The target is a phage tail assembly protein from Brevibacterium.

Target sequence: MTQEKTLMKLSDAQAAADKKYAPLGVELDDRTVVLRTPIRLSREERTKLQEATKAEETEDPLDTIQSAFRIVIADKDDAEALIAAIGDDLGVALEIFNNFTAEVQLGEASSSEN

Starting minibinder sequence: SRELTEFLLRQLRVFPGRFSAIARWLIKQLTGGNEDKYERVKELAERYMGADPDERREIAREIERIVEEEN

The predicted pose of the binder on its target:
């Protein structure tokens, strides 16, 4: 009798990741803009995001948020549409960013249960 | 407020390593322009990023305490 092993298909792991690390959707008048969680980004994109959020040379949090949006939103036209819709309203930008980081934290908490 | 404190702490957990413009802005809002509170919370926030979970819990409590002090 051979030993029992737990088997997982790659597709099952991909589906699980899609559920655990769900993106944040921001609905505009003409589209839904999708902000991916950092764990679903490429290594290169995660590095850029870390650099953008650590940039000490900018004092304006709106600039930091806009840079992050351009990284986490895969479609460049969608990123610019969201940035344009927010304009210079820092309060709206912060609300979206707060919800974005809350989704990141929820995903990480779920994955650490195992 | 408590909501803003959680937002700050989340920023420090999600983006560790360097102090962002977002974190600085949040600290300024939480401390209501009180420079002494600002520097005290800023120092704790910097320690929070490098701290283990137990120390993070203690630092979070201290930040909340400072934020709630009378100005």
């Amino acid at each position: 009798m051979t030993q029992e092993k737990t088997l997982m298909k790659l597709s099952d792991a991909q589906a699980a990741a899609d559920k655990k690390y769900a993106p944040l959707g921001v609905e505009l008048d003409d589209r839904t803009v999708v902000l991916r969680t950092p764990i679903r980004l490429s290594r290169e994109e995660r590095t850029k995001l870390q650099e953008a959020t650590k940039a000490e040379e900018t004092e304006d949090p709106l600039d930091t948020i806009q840079s992050a949006f351009r990284i986490v939103i895969a479609d460049k036209d969608d990123a610019e549409a969201l940035i344009a819709a927010i304009g210079d309203d820092l309060g709206v930008a912060l609300e979206i960013f707060n919800n974005f980081t809350a989704e990141v934290q929820l995903g990480e908490a779920s994955s650490s249960e195992n | 407020s408590r909501e803003l404190t959680e937002f700050l702490l989340r920023q420090l957990r999600v983006f560790p390593g360097r102090f962002s413009a977002i974190a600085r802005w949040l600290i300024k809002q939480l401390t209501g322009g009180n420079e002494d509170k600002y520097e005290r919370v800023k120092e704790l926030a910097e320690r929070y990023m490098g701290a283990d979970p137990d120390e993070r819990r203690e630092i979070a409590r201290e930040i909340e305490r400072i934020v709630e002090e009378e100005n």

All the structures and outcomes below are computed predictions, and none has been measured in an experiment.

Round 1. If only binder mutations that improve binding are worth keeping, does Gly17Ile/Phe19Lys qualify?

Prediction: It doesn't; expected binding falls sharply. Neither of these binder loop residues has a steady contact with the target beforehand, yet the variant cannot be placed on it with confidence. The loop may need glycine's flexibility or phenylalanine's bulk to hold its shape. The starting sequence remains the working design.

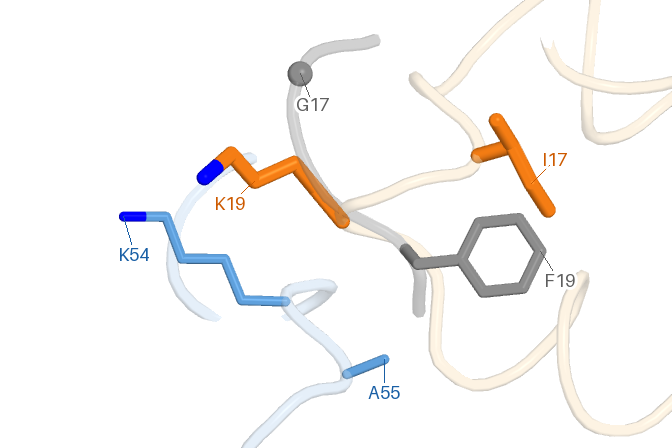
Gly17Ile/Phe19Lys near target Lys54 and Ala55, with old side chains in gray, new ones in orange and target residues in blue. Dashes in these pictures mark polar contacts in a single prediction; only those that persist from model to model count as bonds in the text.

Round 2. Is the effect of Ile22Gly on affinity positive, negative, or null?

Prediction: Strongly negative. Ile22, on the binder's second helix, rests against target Thr64, Ile65 and Phe97. With glycine there, no reliable complex emerges, probably because no side chain is left to cover this largely hydrophobic patch. Isoleucine stays.

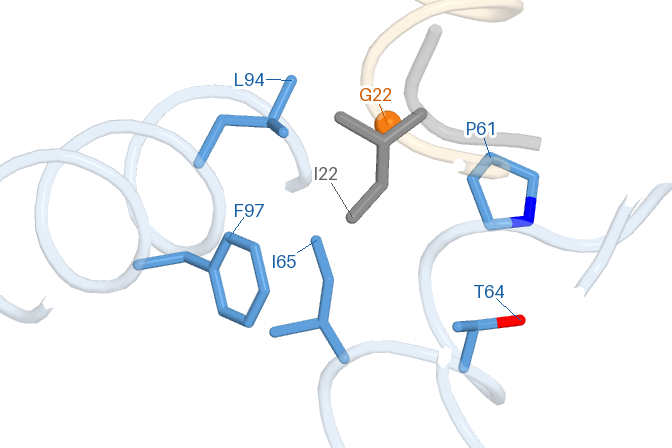
Ile22Gly with target Thr64, Ile65 and Phe97.

Round 3. Does Arg24Trp tighten or loosen the modelled complex?

Prediction: It tightens the complex. Arg24, on the binder's second helix, only grazes target Glu56. Tryptophan lies along the target's Ala55, Glu56 and Glu57 and hydrogen bonds to the Ala55 backbone, so a broad ring with a donor seems to suit this loop. Binder Ala21 also gains a backbone hydrogen bond with target Thr53 and contacts with target Pro61 and Thr64. Trp24 joins the working design.

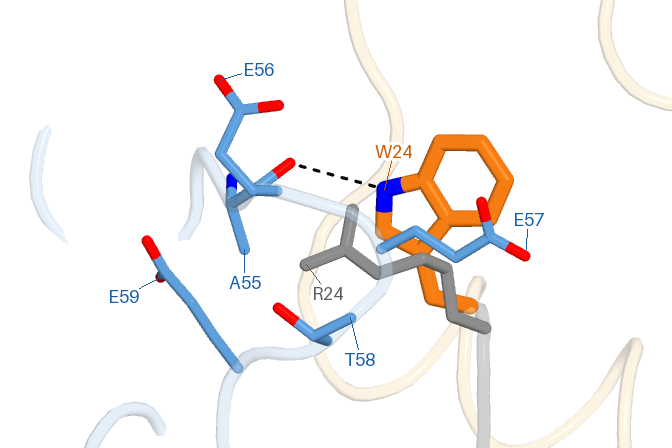
Arg24Trp beside the target stretch from Ala55 to Glu59.

Round 4. Does Val14Ser/Trp24Arg sacrifice binding strength?

Prediction: Yes, a great deal of it. The binder gives up both its new tryptophan and the first-helix valine that touches target Thr101, and its placement becomes uncertain. Since the starting design forms an interface with Arg24, the small, polar serine probably adds to the damage. Neither mutation is kept.

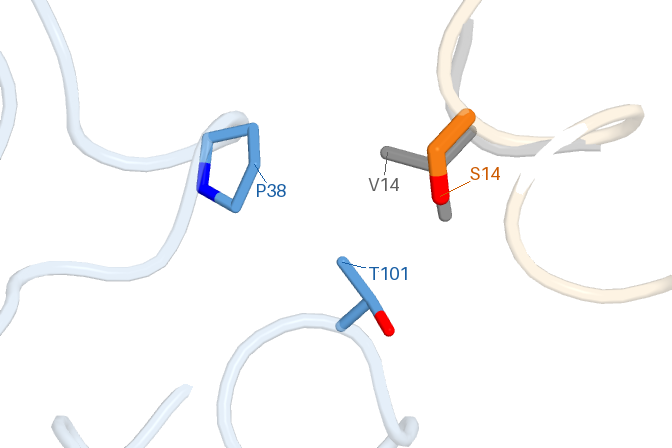
Val14Ser near target Pro38 and Thr101, with the variant overlaid on the earlier design's pose.

Round 5. Is binding diminished in the Phe7Met variant?

Prediction: Yes, diminished. Phe7, on the binder's first helix, sits against target Leu94 and Asn98, while methionine reaches only Asn98. Binder Gln11 also loses its hydrogen bond to target Thr101, and binder Ile22 its contact with target Thr64. A flexible chain appears to cover this helix surface less well than a ring, and Phe7 stays.

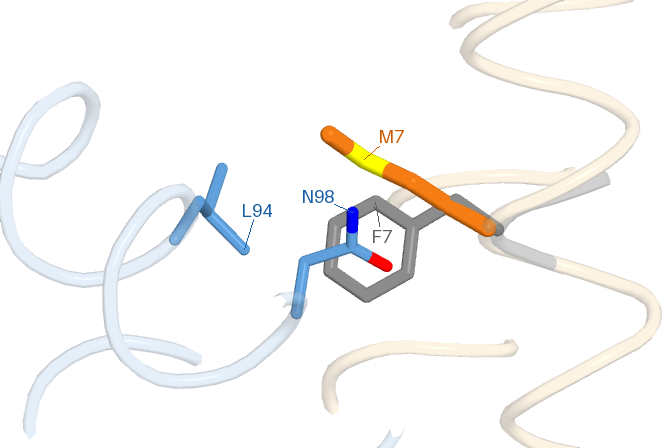
Phe7Met with target Leu94 and Asn98.

Round 6. Is Phe7Thr deleterious to binding?

Prediction: Yes, severely. The binder no longer has a well-defined position on the target. Threonine is short and partly polar, so it presumably cannot span target Leu94 and Asn98 as the ring does. The working design is unchanged.

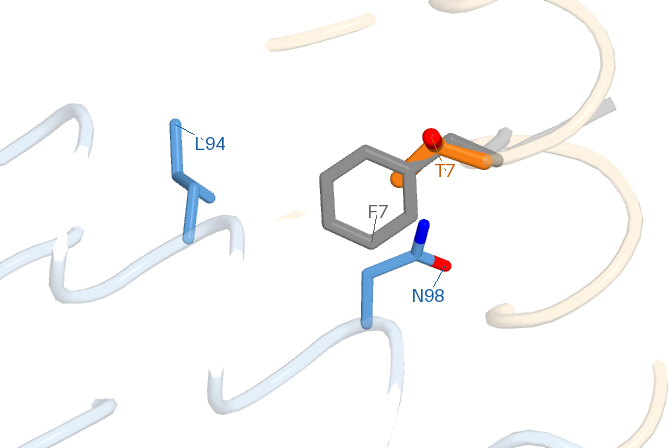
Phe7Thr with target Leu94 and Asn98.

Round 7. Does Trp25Tyr earn a place by improving binding?

Prediction: It doesn't; expected binding is about flat. At this position on the binder's second helix, both residues touch target Pro61, Leu90 and Leu94. The smaller aromatic seems sufficient for that hydrophobic surface, but the working design keeps Trp25.

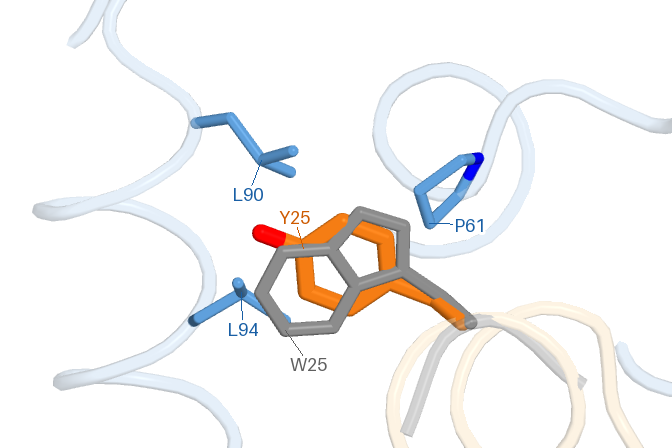
Trp25Tyr with target Pro61, Leu90 and Leu94.

Round 8. Is the effect of Ala21Gly/Ile22Val on affinity positive, negative, or null?

Prediction: Positive. On the binder's second helix, Val22 retains isoleucine's contacts with target Thr64, Ile65, Leu94 and Phe97. Binder Gly21 gives up alanine's packing against target Pro61 and Thr64, and its backbone bonds to target Thr64 in place of Thr53. Smaller residues may let the helix seat more comfortably, though this round cannot divide the credit. Both are carried forward.

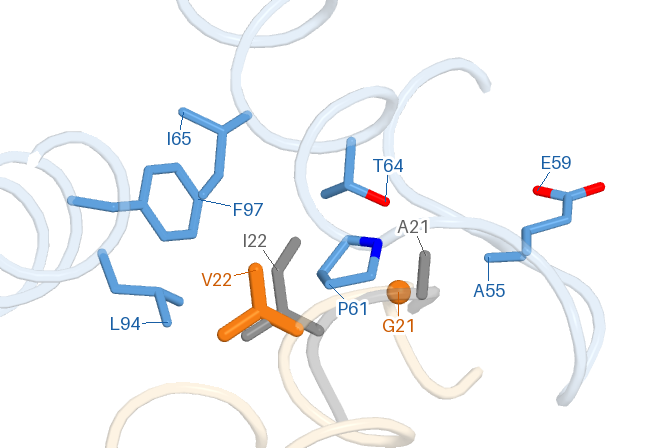
Ala21Gly/Ile22Val with target Pro61, Thr64, Ile65, Leu94 and Phe97.

Round 9. Does Val22Ala tighten or loosen the modelled complex?

Prediction: It loosens the complex considerably. Alanine keeps target Phe97 but loses Thr64, Ile65 and Leu94. The hydrogen bonds from binder Gln11 and Gly21 disappear too, as does binder Val14's contact with target Val104. Taken with the glycine result, this suggests that the patch needs more bulk than a methyl group offers. Val22 stays.

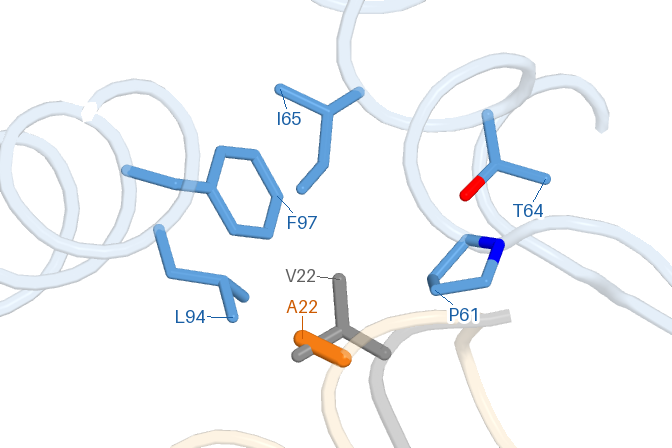
Val22Ala with target Thr64, Ile65, Leu94 and Phe97.

Round 10. Does Arg13Lys/Trp25Tyr sacrifice binding strength?

Prediction: No, computed strength improves. On the binder's first helix, Arg13 hydrogen bonds to target Gln105; lysine only brushes that residue, and binder Arg10 gains a bond to it. Binder Tyr25 keeps the contacts with target Pro61, Leu90 and Leu94. Tyrosine alone is neutral in round 7, which hints at a role for the rearranged polar contacts, but the surrounding sequence has changed since then. Both mutations enter the working design.

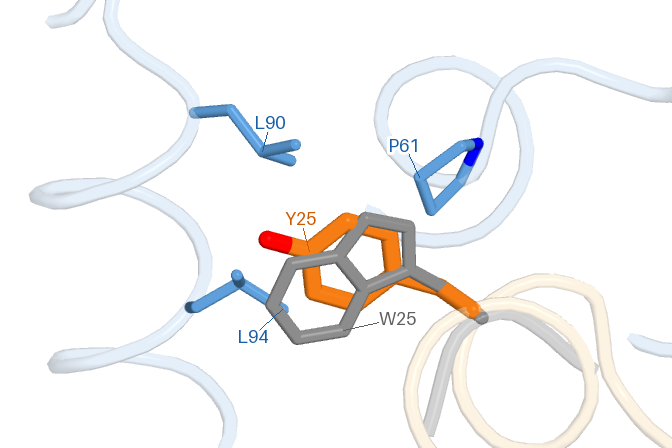
Trp25Tyr beside target Pro61, Leu90 and Leu94.

Round 11. Is binding diminished in the Phe7Asp/Tyr25Met variant?

Prediction: Yes, greatly. The pair removes both binder rings that touch target Leu94, and no dependable bound arrangement remains. A charged aspartate beside leucine is a likely cause, given the other results at position 7, but methionine's share is unknown. Both are discarded.

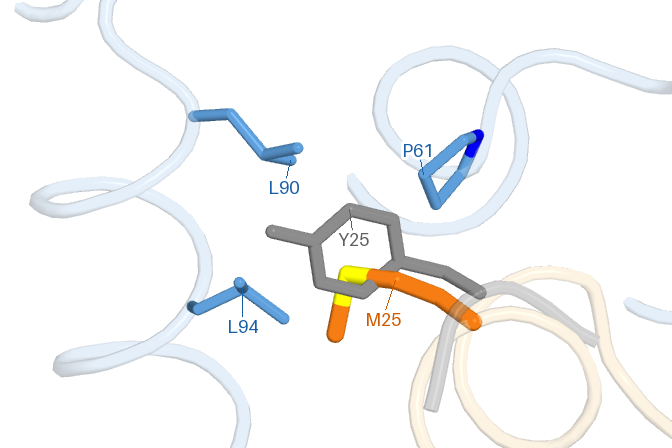
Tyr25Met with target Pro61, Leu90 and Leu94.

Round 12. Is Gly17Asn/Arg18Gly deleterious to binding?

Prediction: No; it is advantageous. The binder loop loses Arg18's packing against target Lys54 and its salt bridge with target Glu56. Both new residues merely skim target Lys54, and the asparagine also brushes target Gln50. Binder Val14 gains a backbone hydrogen bond to Gln50, while one between binder Gly21 and target Thr53, which comes and goes among the models, is lost.

These contacts do not readily explain the gain, although shifting the glycine may let the loop turn more easily. Both mutations are kept.

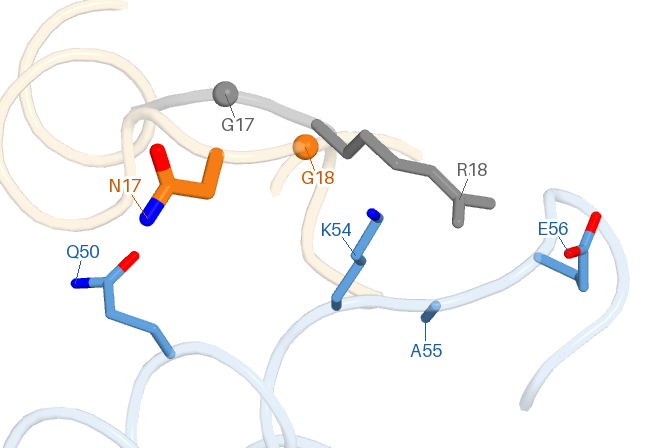
Gly17Asn/Arg18Gly with target Gln50, Lys54, Ala55 and Glu56.

Round 13. With improved binding as the bar, does Phe7Met/Gln11Asn qualify?

Prediction: It doesn't; expected binding goes down. Binder Phe7 now touches target Leu94, Phe97 and Asn98, and methionine keeps only Asn98. Binder Gln11 leans on target Phe97 and hydrogen bonds to target Thr101, whereas the shorter asparagine loses the bond and hardly reaches the ring. Binder Arg10's bond to target Gln105 also goes. The pair is dropped.

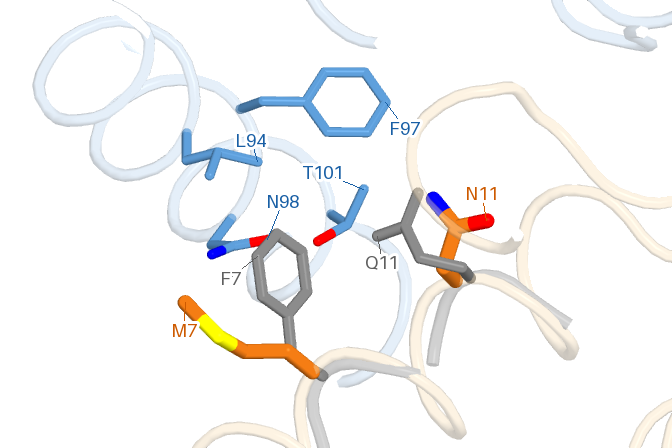
Phe7Met/Gln11Asn with target Leu94, Phe97, Asn98 and Thr101.

Round 14. In the current working design, is the effect of Phe7Met alone on affinity positive, negative, or null?

Prediction: Negative. Methionine again misses target Leu94 and Phe97. Binder Arg10 loses touch with target Gln105, and binder Gln11 loses its bond to target Thr101 despite being unchanged. The ring may therefore help position the first helix for its neighbors, and it stays.

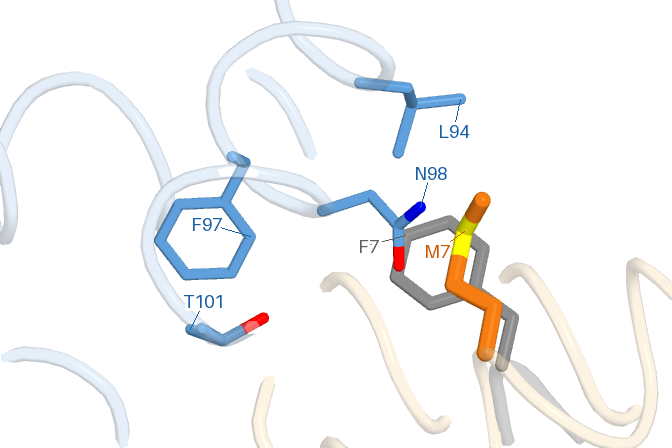
Phe7Met with target Leu94, Phe97, Asn98 and Thr101.

Round 15. Does Val22Ile tighten or loosen the modelled complex?

Prediction: It loosens the complex. Both side chains touch target Thr64, Ile65, Leu94 and Phe97. Binder Gly21 regains its backbone bond with target Thr53, but binder Phe7 loses target Phe97. Isoleucine's extra carbon may shift how the binder sits, which would fit valine contributing to the gain in round 8. Val22 remains.

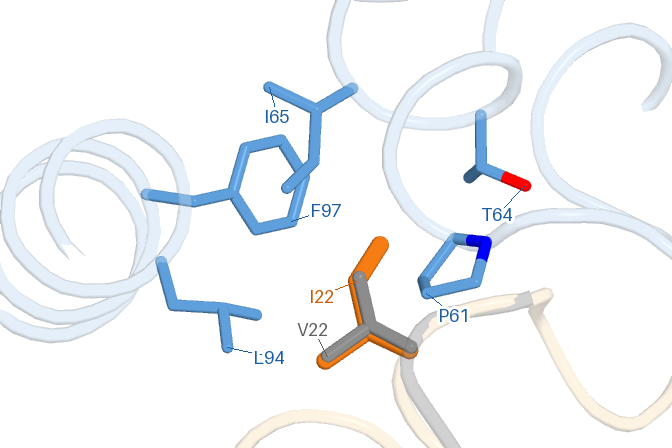
Val22Ile with target Thr64, Ile65, Leu94 and Phe97.

Round 16. Does Phe7Met/Phe19Leu sacrifice binding strength?

Prediction: Yes, computed strength drops. In the binder loop, Leu19 preserves phenylalanine's backbone hydrogen bond with target Ala55, and nearby Gly21 picks one up with target Thr53. However, binder Met7 loses target Leu94 and Phe97, and binder Gln11 loses its bond to target Thr101. The resemblance to round 14 suggests that methionine is enough to explain the result. Neither mutation is kept.

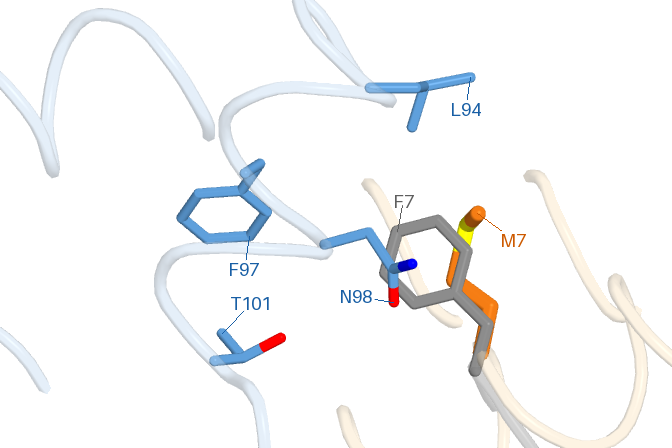
Phe7Met beside target Leu94, Phe97, Asn98 and Thr101.

Round 17. Is binding diminished in the Val14Thr/Gly21Ile variant?

Prediction: Yes, by a wide margin. No trustworthy complex is found. Threonine adds a hydroxyl where binder Val14 meets target Thr101 and Val104, and isoleucine adds bulk where the binder's Gly21 backbone bonds to target Thr64. Crowding seems plausible, but either mutation could be responsible, and both are set aside.

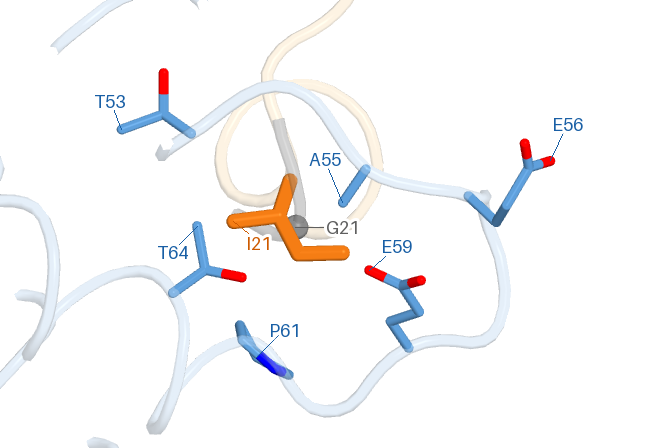
Gly21Ile with target Thr53, Ala55, Pro61 and Thr64.

Round 18. Is Arg10Lys/Ser20Arg deleterious to binding?

Prediction: Yes, strongly. Binder Arg10 hydrogen bonds to target Asn98 and Gln105 while lying across Thr101 and Ala102, and Ser20 in the binder loop sits against target Thr53. The variant has no convincing placement. Lysine may be unable to bridge the same partners, or arginine may be too large for position 20. The working design stands.

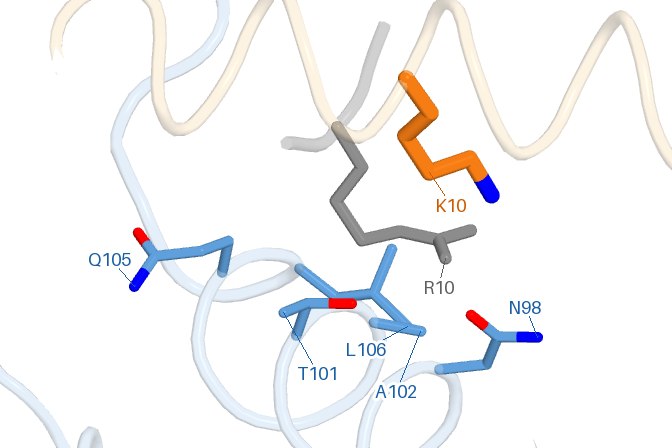
Arg10Lys with target Asn98, Thr101, Ala102 and Gln105.

The best design overall is the one from round 12, which is predicted to bind far better than the start and has a confidently modelled interface. It carries Arg13Lys/Gly17Asn/Arg18Gly/Ala21Gly/Ile22Val/Arg24Trp/Trp25Tyr.

Final sequence: SRELTEFLLRQLKVFPNGFSGVAWYLIKQLTGGNEDKYERVKELAERYMGADPDERREIAREIERIVEEEN

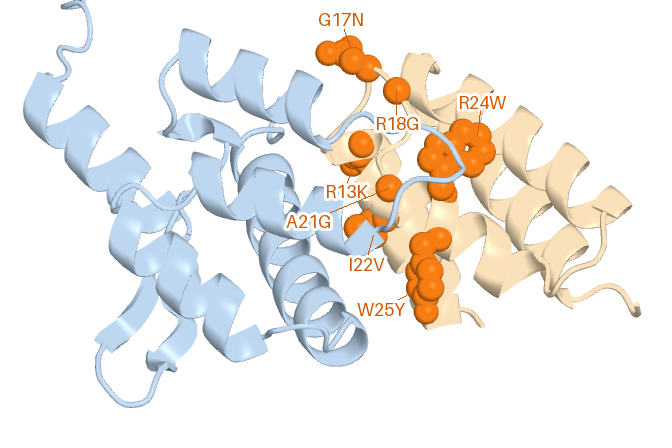
The whole final complex, with the target in pale blue, the binder in pale orange and side chains that differ from the start as orange spheres.

Against this target, the predictions favor carefully sized hydrophobic side chains over the surface around its Ile65, Leu94 and Phe97. Binder position 7 does best with phenylalanine, position 22 prefers valine to the larger and smaller residues tried, and position 25 accepts tyrosine or tryptophan. Binder Val14 and the unmutated Phe15 extend the packing, while Trp24 is favored over arginine along the target loop from Ala55 to Glu57.

Around that core, the favored design uses long polar side chains: binder Arg10 reaches target Asn98 and Gln105, binder Gln11 bonds to target Thr101, and binder Lys13 forms a salt bridge with target Glu108. The binder's Lys28 and Tyr38 add hydrogen bonds to target Glu57. The binder also has Asn17 and Gly18 in its loop and the small Ser20 and Gly21 close to the target, though these positions are only tested in paired mutations.

The predictions argue most clearly against removing the ring at binder position 7 or shrinking position 22 below valine. More tentatively, they disfavor polar residues at 14, bulky ones at 20 or 21, and shorter replacements for Arg10 and Gln11.